# Minibinder variants against 4-hydroxy-tetrahydrodipicolinate reductase

The target is 4-hydroxy-tetrahydrodipicolinate reductase from Coxiella burnetii.

Target sequence: MAINVIINGINGKMGRVVKENITAQSDLELVSGTGRQDDLAKTIQTTHADVVIDFTTPQSVFHNAEIIIQSGARPVIGTTGLTLEQIALLDKQCRNKKLGAIVAPNFSVGAVLMMKYAKEAAHYFPDVEIIEMHHSQKIDAPSGTAIKTAQMIGEMRSSKKDEPFKDRARGEIKNGIPIHSIRLPGLFSHQSVIFGSNGETLTIRHDGMDRNCTMPGIFMACRKVMELDYLVYGLENLL

Starting binder and first reference: SALELLRRIEAAAPDAEEAAKAYRLARRILEENGPDGKDGERAIDNIRSYALYYLAEKAAREN

Co-folded model of the target and the binder:
């Protein structure tokens, strides 16, 4: 049986990518797309939508999520801006209605697995550095993903080390881990976590070539929320 | 555990109001769901993942 899907924010950058990719998913049926001028609750009711994928704005996302749950559908949310208190409230609403939901700041399965397996490898390899590479328009360096990876590895190490006074060529230190940042045209989103040991290295690498790298994770989430009766934050908590 | 991570974030971050909120919310959720409830454990997983994301985003903005 096909899962009936609405894309809320269908005309945005991410909404258009989802629209283009969902047609190849034989078990997912796009029954409508909505934007700011549409009545989301009514659209859910008339289309019998099971799942609403939300890529809208931080200002609208909490209200959207409440409408989705109260209308009997399951939110798959990629929009940032929800507070922890709002996530807890939405989870309570999901549990009361016995509806699944996911809120994820990153829908790339490969990126999430890279970070998960880097954390596991860090248990065995105390020496590690991170290289992250992005398109030339990315302003922040190091990237949030690299910083999160360093934090996850630091969780395994039980104590903080003082940051050494840094030689700039050796990267920026986060939680005792050097991070090296590259910005070049032709790149999109790439990260290598490189562990060193006696006589070997281990590299765990993810290369996101374009926004399509998030599509498998979004569609997996659409399927998974059909089996849940609570909210999950973070794609890592579905894998 | 997610509570242990949140305590470390709270203790280590000089401007730690969001970490303190996360810790207090985690405690309230455990109280509402009981000590052995799977619902409580799942809610704590959400809080842990959010806290890691929040900390990374805060550090990235400080660059």

Every structure here, and every gain, loss or lack of change, is computed rather than measured.

## 1. Candidate A43M

Binder Ala43, in helix 3, only grazes target Asp91 and Arg95. With A43M the candidate ranks about the same, and the reference stays. Methionine reaches far enough to rest against target Arg95, but that contact apparently adds little.

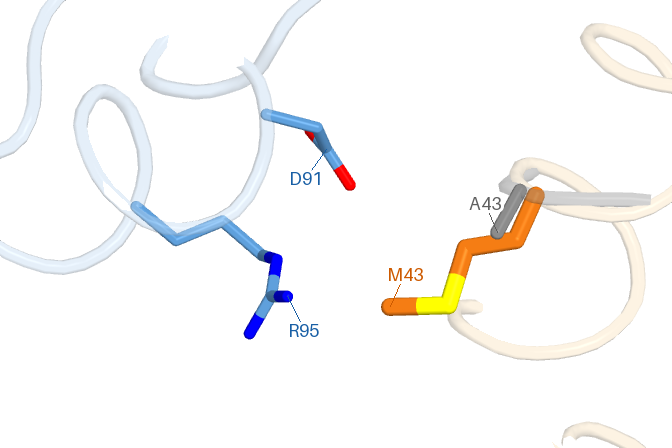
A43M beside target Asp91 and Arg95, with the old side chain gray, the new one orange and target residues blue. Dashes in these pictures mark polar contacts in a single prediction; the text follows the consensus of the predictions, so the two can differ.

## 2. Candidate R8F, L25M, D45R, Y53D

In the reference, binder Arg8 brushes target Glu155, Leu25 lies against target Leu84 and Ala88, the Asp45 backbone hydrogen-bonds to target Asn237, and Tyr53 rests on target Pro105. Predicted affinity is essentially unchanged, so none of these mutations is kept.

Asp53 retains the Pro105 contact, forms a salt bridge with target Lys148 and hydrogen-bonds to target Tyr233. Arg45 adds packing against Asn237, while Phe8 and Met25 find no lasting partner. Gains and losses may cancel.

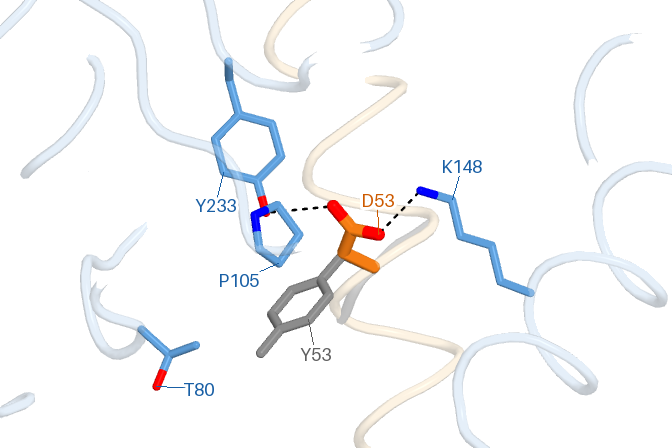
Y53D with target Thr80, Pro105, Lys148 and Tyr233.

## 3. Candidate A22G, D45R, Y53D

Binder Ala22, in helix 2, sits at the edge of target Leu84, while Asp45 and Tyr53 meet target Asn237 and Pro105, respectively. The candidate ties with the reference and is set aside.

Asp53 again pairs with target Lys148, though near the like-charged target Glu236. Arg45 hardly reaches Asn237, and binder Leu25 and Asn63 lose target Leu84 and Ala141, which could offset the salt bridge.

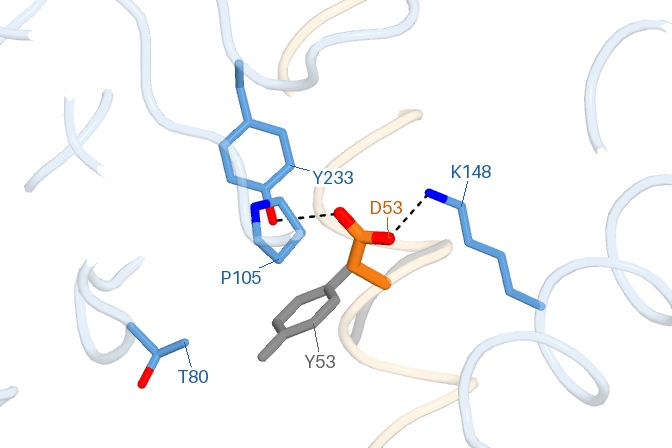
Y53D among target Thr80, Pro105, Lys148 and Tyr233.

## 4. Candidate A12Q

Binder Ala12, in helix 1, has no regular contact with the target. A12Q leaves the ranking, and the reference, as they are. The glutamine only skims target Asn175, probably too lightly for its amide to matter.

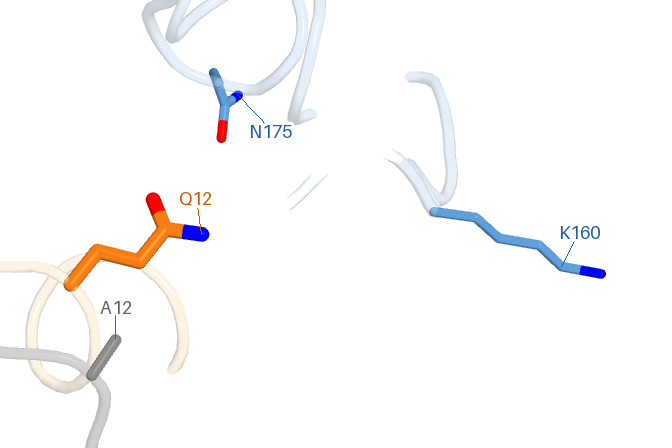
A12Q with target Lys160 and Asn175.

## 5. Candidate A22G

Here A22G alone removes the binder methyl group that brushes target Leu84. The modelled interface is neither better nor worse, and the mutation is dropped. Gly22 makes no stable contact. Binder Tyr50 gains a hydrogen bond to the Leu84 backbone as binder Ile47 loses touch with that residue. The methyl seems dispensable.

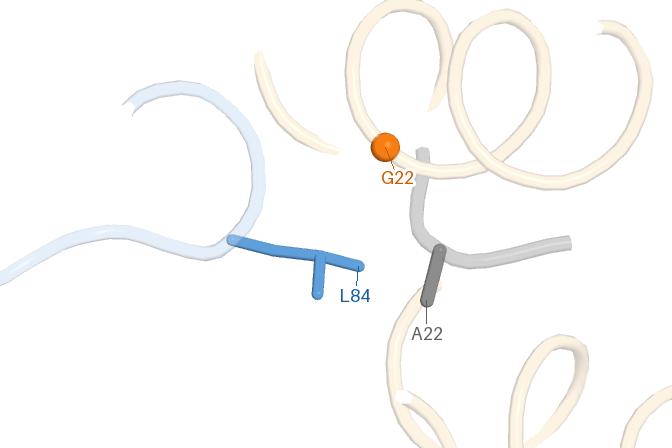
A22G next to target Leu84.

## 6. Candidate D39Q, D45S, A56H, A60L

Along binder helix 3, Asp39 forms a salt bridge with target Arg95, and the Asp45 backbone bonds to target Asn237. Ala56 fits against target Ile147 and Lys148, and Ala60 lightly meets target Asp140, Pro142, Gly144 and Ile147. This candidate ranks far worse, and the reference stands.

No reliable bound arrangement emerges, so new contacts cannot be read. Crowding from bulky replacements for the two alanines is a plausible cause, but no mutation is tested separately.

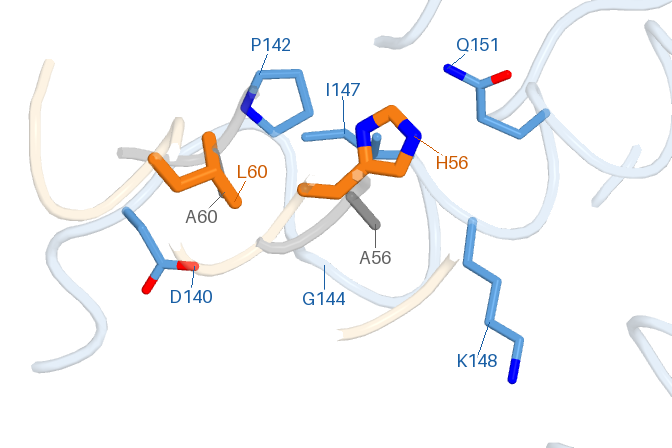
A56H and A60L with target Asp140, Pro142, Gly144, Ile147, Lys148 and Gln151.

## 7. Candidate D45R, R48H, Y53D

Binder Arg48 lacks a steady partner, and lies on helix 3 between Asp45, at target Asn237, and Tyr53, at target Pro105. The candidate outperforms the reference in silico and replaces it, carrying all three mutations forward.

His48 hydrogen-bonds to target Glu155, and Arg45 lies along Asn237. Asp53 stays on Pro105 while its carboxylate engages target Lys148 and Tyr233. Since D45R and Y53D bring no net gain in candidates 2 and 3, His48 may tip the balance, although it is never tried alone.

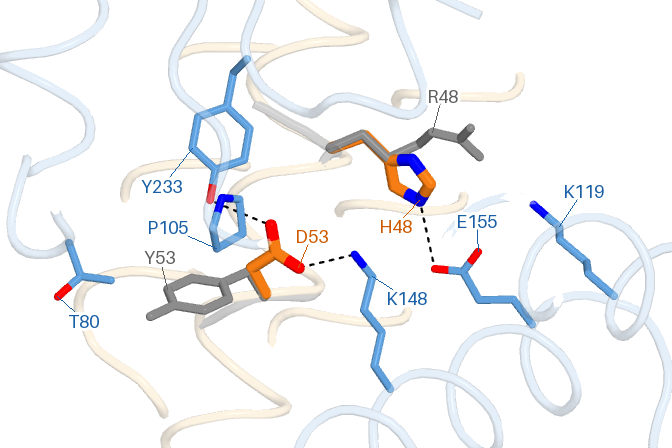
Y53D and R48H with target Pro105, Lys119, Lys148, Glu155 and Tyr233.

## 8. Candidate R8F, A12L, A43M

Binder Arg8 now leans on target Glu155, close to the positive charge of target Lys119, while Ala12 and Ala43 have no consistent contacts. Predicted affinity holds level, and candidate 7 remains the reference.

Phe8 keeps the Glu155 contact without the like-charge pairing. Leu12 finds no steady partner, and Met43 just reaches target Asp91 and Arg95. Removing the charge is apparently not enough in this combination.

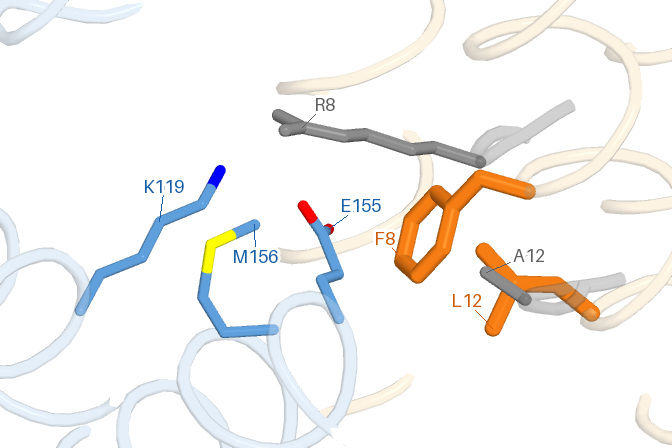
R8F and A12L with target Lys119, Glu155 and Met156.

## 9. Candidate R42I, R45H, Y50L, A59E

Binder Tyr50 nestles among target Thr83, Leu84, Ile87 and Tyr233. Binder Arg42, Arg45 and Ala59 touch target Tyr230, Asn237 and Ile147, respectively. The modelled interface deteriorates sharply, and the mutations are discarded.

Leu50 holds only Leu84 and Tyr233, and His45 nearly loses Asn237. Ile42 keeps Tyr230, and Glu59 adds a salt bridge to target Lys174. Losing the broad aromatic ring at position 50 is a likely cost, though the other mutations may contribute.

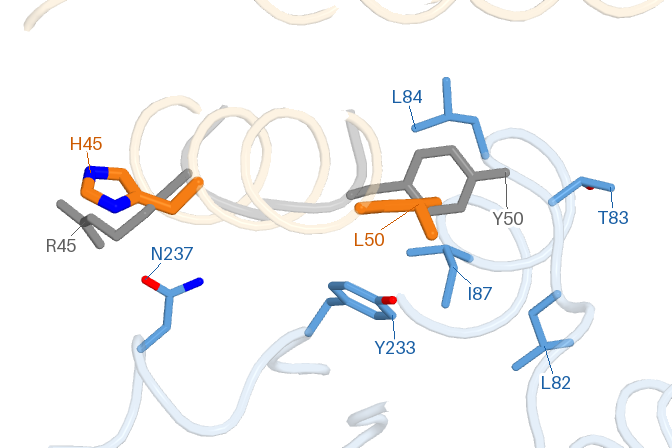
Y50L and R45H with target Leu82, Thr83, Leu84, Ile87, Tyr233 and Asn237.

## 10. Candidate R42H, L52I, D53Y, E62F

Binder Arg42 rests on target Tyr230, and Leu52 skirts target Lys148, Gln151, Met152 and Glu155. Asp53 bonds to target Lys148 and Tyr233, while Glu62 has no regular partner. Predicted affinity is far lower, so the reference is retained.

His42 hydrogen-bonds to target Asp91, Ile52 meets Lys148, and Phe62 grazes target Glu172 and Lys174. Tyr53 keeps only target Pro105, and binder Asn63 releases target Ala141 and Pro142. The lost polar bonds at position 53 and the looser binder tail may both matter.

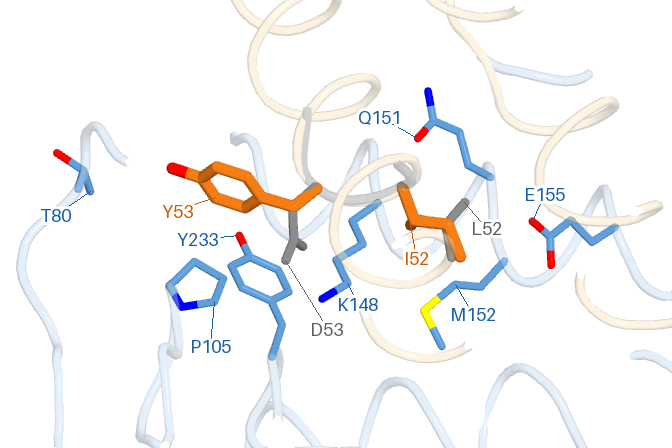
D53Y and L52I with target Pro105, Lys148, Gln151, Met152, Glu155 and Tyr233.

## 11. Candidate A12L

Binder Ala12 still makes no sustained contact with the target. On its own, A12L is predicted to stabilize the complex, and this candidate becomes the reference.

Leu12 merely brushes target Glu155, so the contacts do not explain the gain. The benefit seems to depend on context, since the same mutation alongside R8F and A43M is neutral in candidate 8.

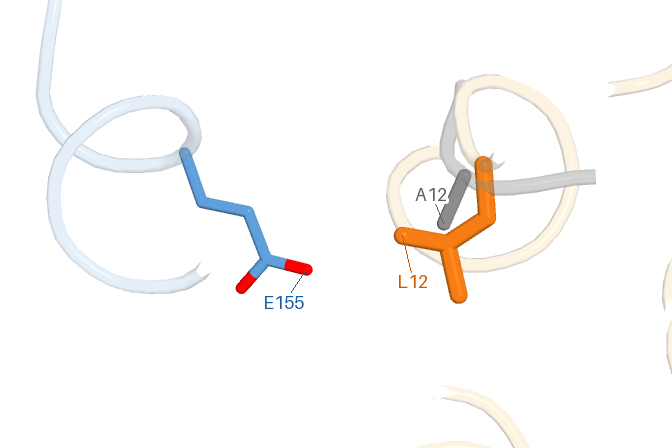
A12L beside target Glu155.

## 12. Candidate N46I, Y50L, A59V

Binder Asn46 hydrogen-bonds to the backbone of target Leu231 and Tyr233. Tyr50 supplements its packing with bonds to the backbone of target Leu82 and Leu84, and Ala59 touches target Ile147. The candidate underperforms heavily in silico and is not kept.

The binder cannot be placed on the target with confidence. Isoleucine and leucine side chains cannot make those hydrogen bonds, which may explain the drop. Y50L also appears in candidate 9, making it a suspect without isolating it.

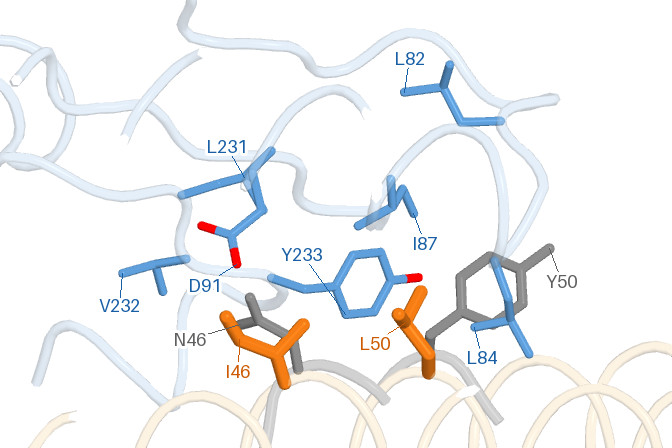
Y50L and N46I with target Leu82, Leu84, Ile87, Leu231, Val232 and Tyr233.

## 13. Candidate R8F, D15Q, L25M, A43M

Binder Arg8 sits on target Glu155 near target Lys119, and Asp15 has no steady partner. Leu25 contacts target Leu84, and Ala43 grazes target Asp91. The modelled interface improves, and all four mutations enter the reference.

Gln15 hydrogen-bonds to target Gln151, Met25 spans target Leu84 and Ala88, and Phe8 stays on Glu155. Met43 remains marginal, and binder Asp39 loses its salt bridge to target Arg95. Only D15Q and L25M separate this sequence from candidate 8, suggesting that the new hydrogen bond, the wider nonpolar contact, or both are helping.

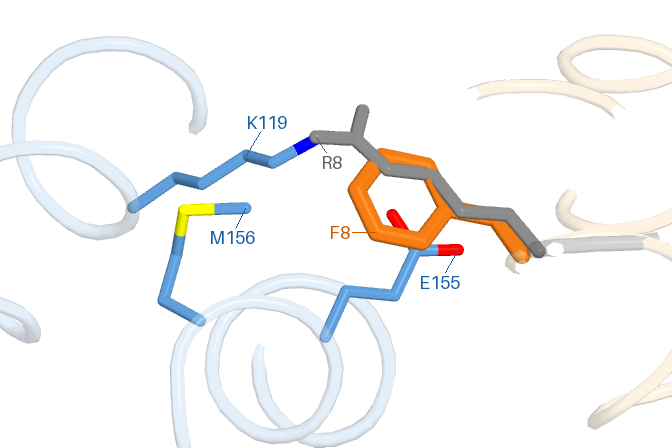
R8F with target Lys119, Glu155 and Met156.

## 14. Candidate F8N, S49H, D53V

Binder Phe8 lies against target Glu155, Ser49 hydrogen-bonds to target Glu236 and Asn237, and Asp53 bonds to target Lys148 and Tyr233. The candidate probably ranks worse, and the reference is unchanged.

Asn8 hydrogen-bonds to Glu155, and His49 to Lys148 and Glu236. Val53 still touches target Pro105 and Lys148 but cannot form a salt bridge, and binder Leu12, Gln15 and Leu52 all lose target Gln151. These losses may outweigh the new bonds.

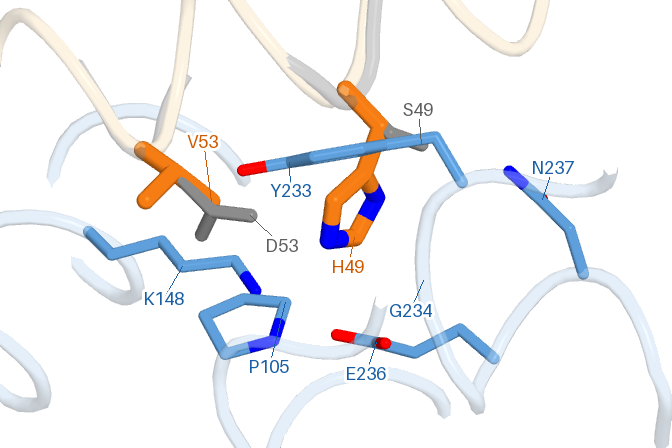
S49H and D53V with target Pro105, Lys148, Tyr233, Glu236 and Asn237.

## The final design and what the predictions favor

Candidate 13 is the best overall and ranks far better than the start. It carries R8F, A12L, D15Q, L25M, A43M, D45R, R48H and Y53D.

Final sequence: SALELLRFIEALAPQAEEAAKAYRMARRILEENGPDGKDGERMIRNIHSYALDYLAEKAAREN

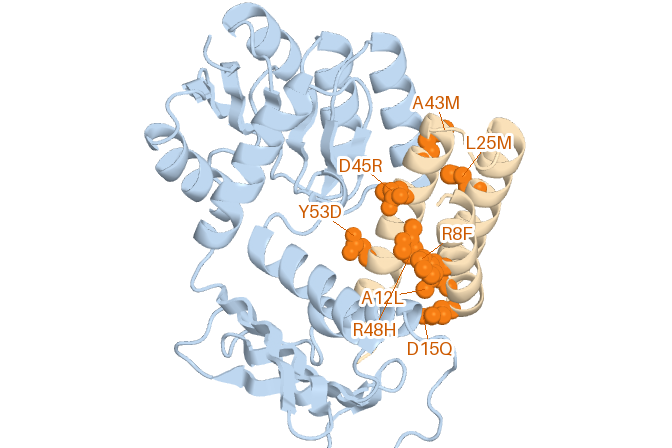
The final complex, with the target pale blue, the binder pale orange and side chains that differ from the start as orange spheres.

Binder helix 3 carries most of the modelled interface. The predictions favor an amide at position 46 for the backbone of target Leu231 and Tyr233, and a tyrosine at 50 for the patch around target Leu84 and Ile87. They favor a carboxylate at 53 facing target Lys148 when combined with histidine at 48 for target Glu155 and arginine at 45 along target Asn237. The best design also keeps a small hydrogen-bonding serine at 49 and alanines at 56, 59 and 60, near target Ile147.

On helices 1 and 2, the predictions favor leucine at 12 and, as part of a group, glutamine at 15 for target Gln151 and methionine at 25 for target Leu84 and Ala88. The single mutations tried at binder positions 22 and 43 make little difference.

The predictions argue against aliphatic replacements for binder Asn46 or Tyr50, bulk at 56 and 60, and removing the Asp53 carboxylate once His48 is present. Each of these cautions rests on candidates with several mutations.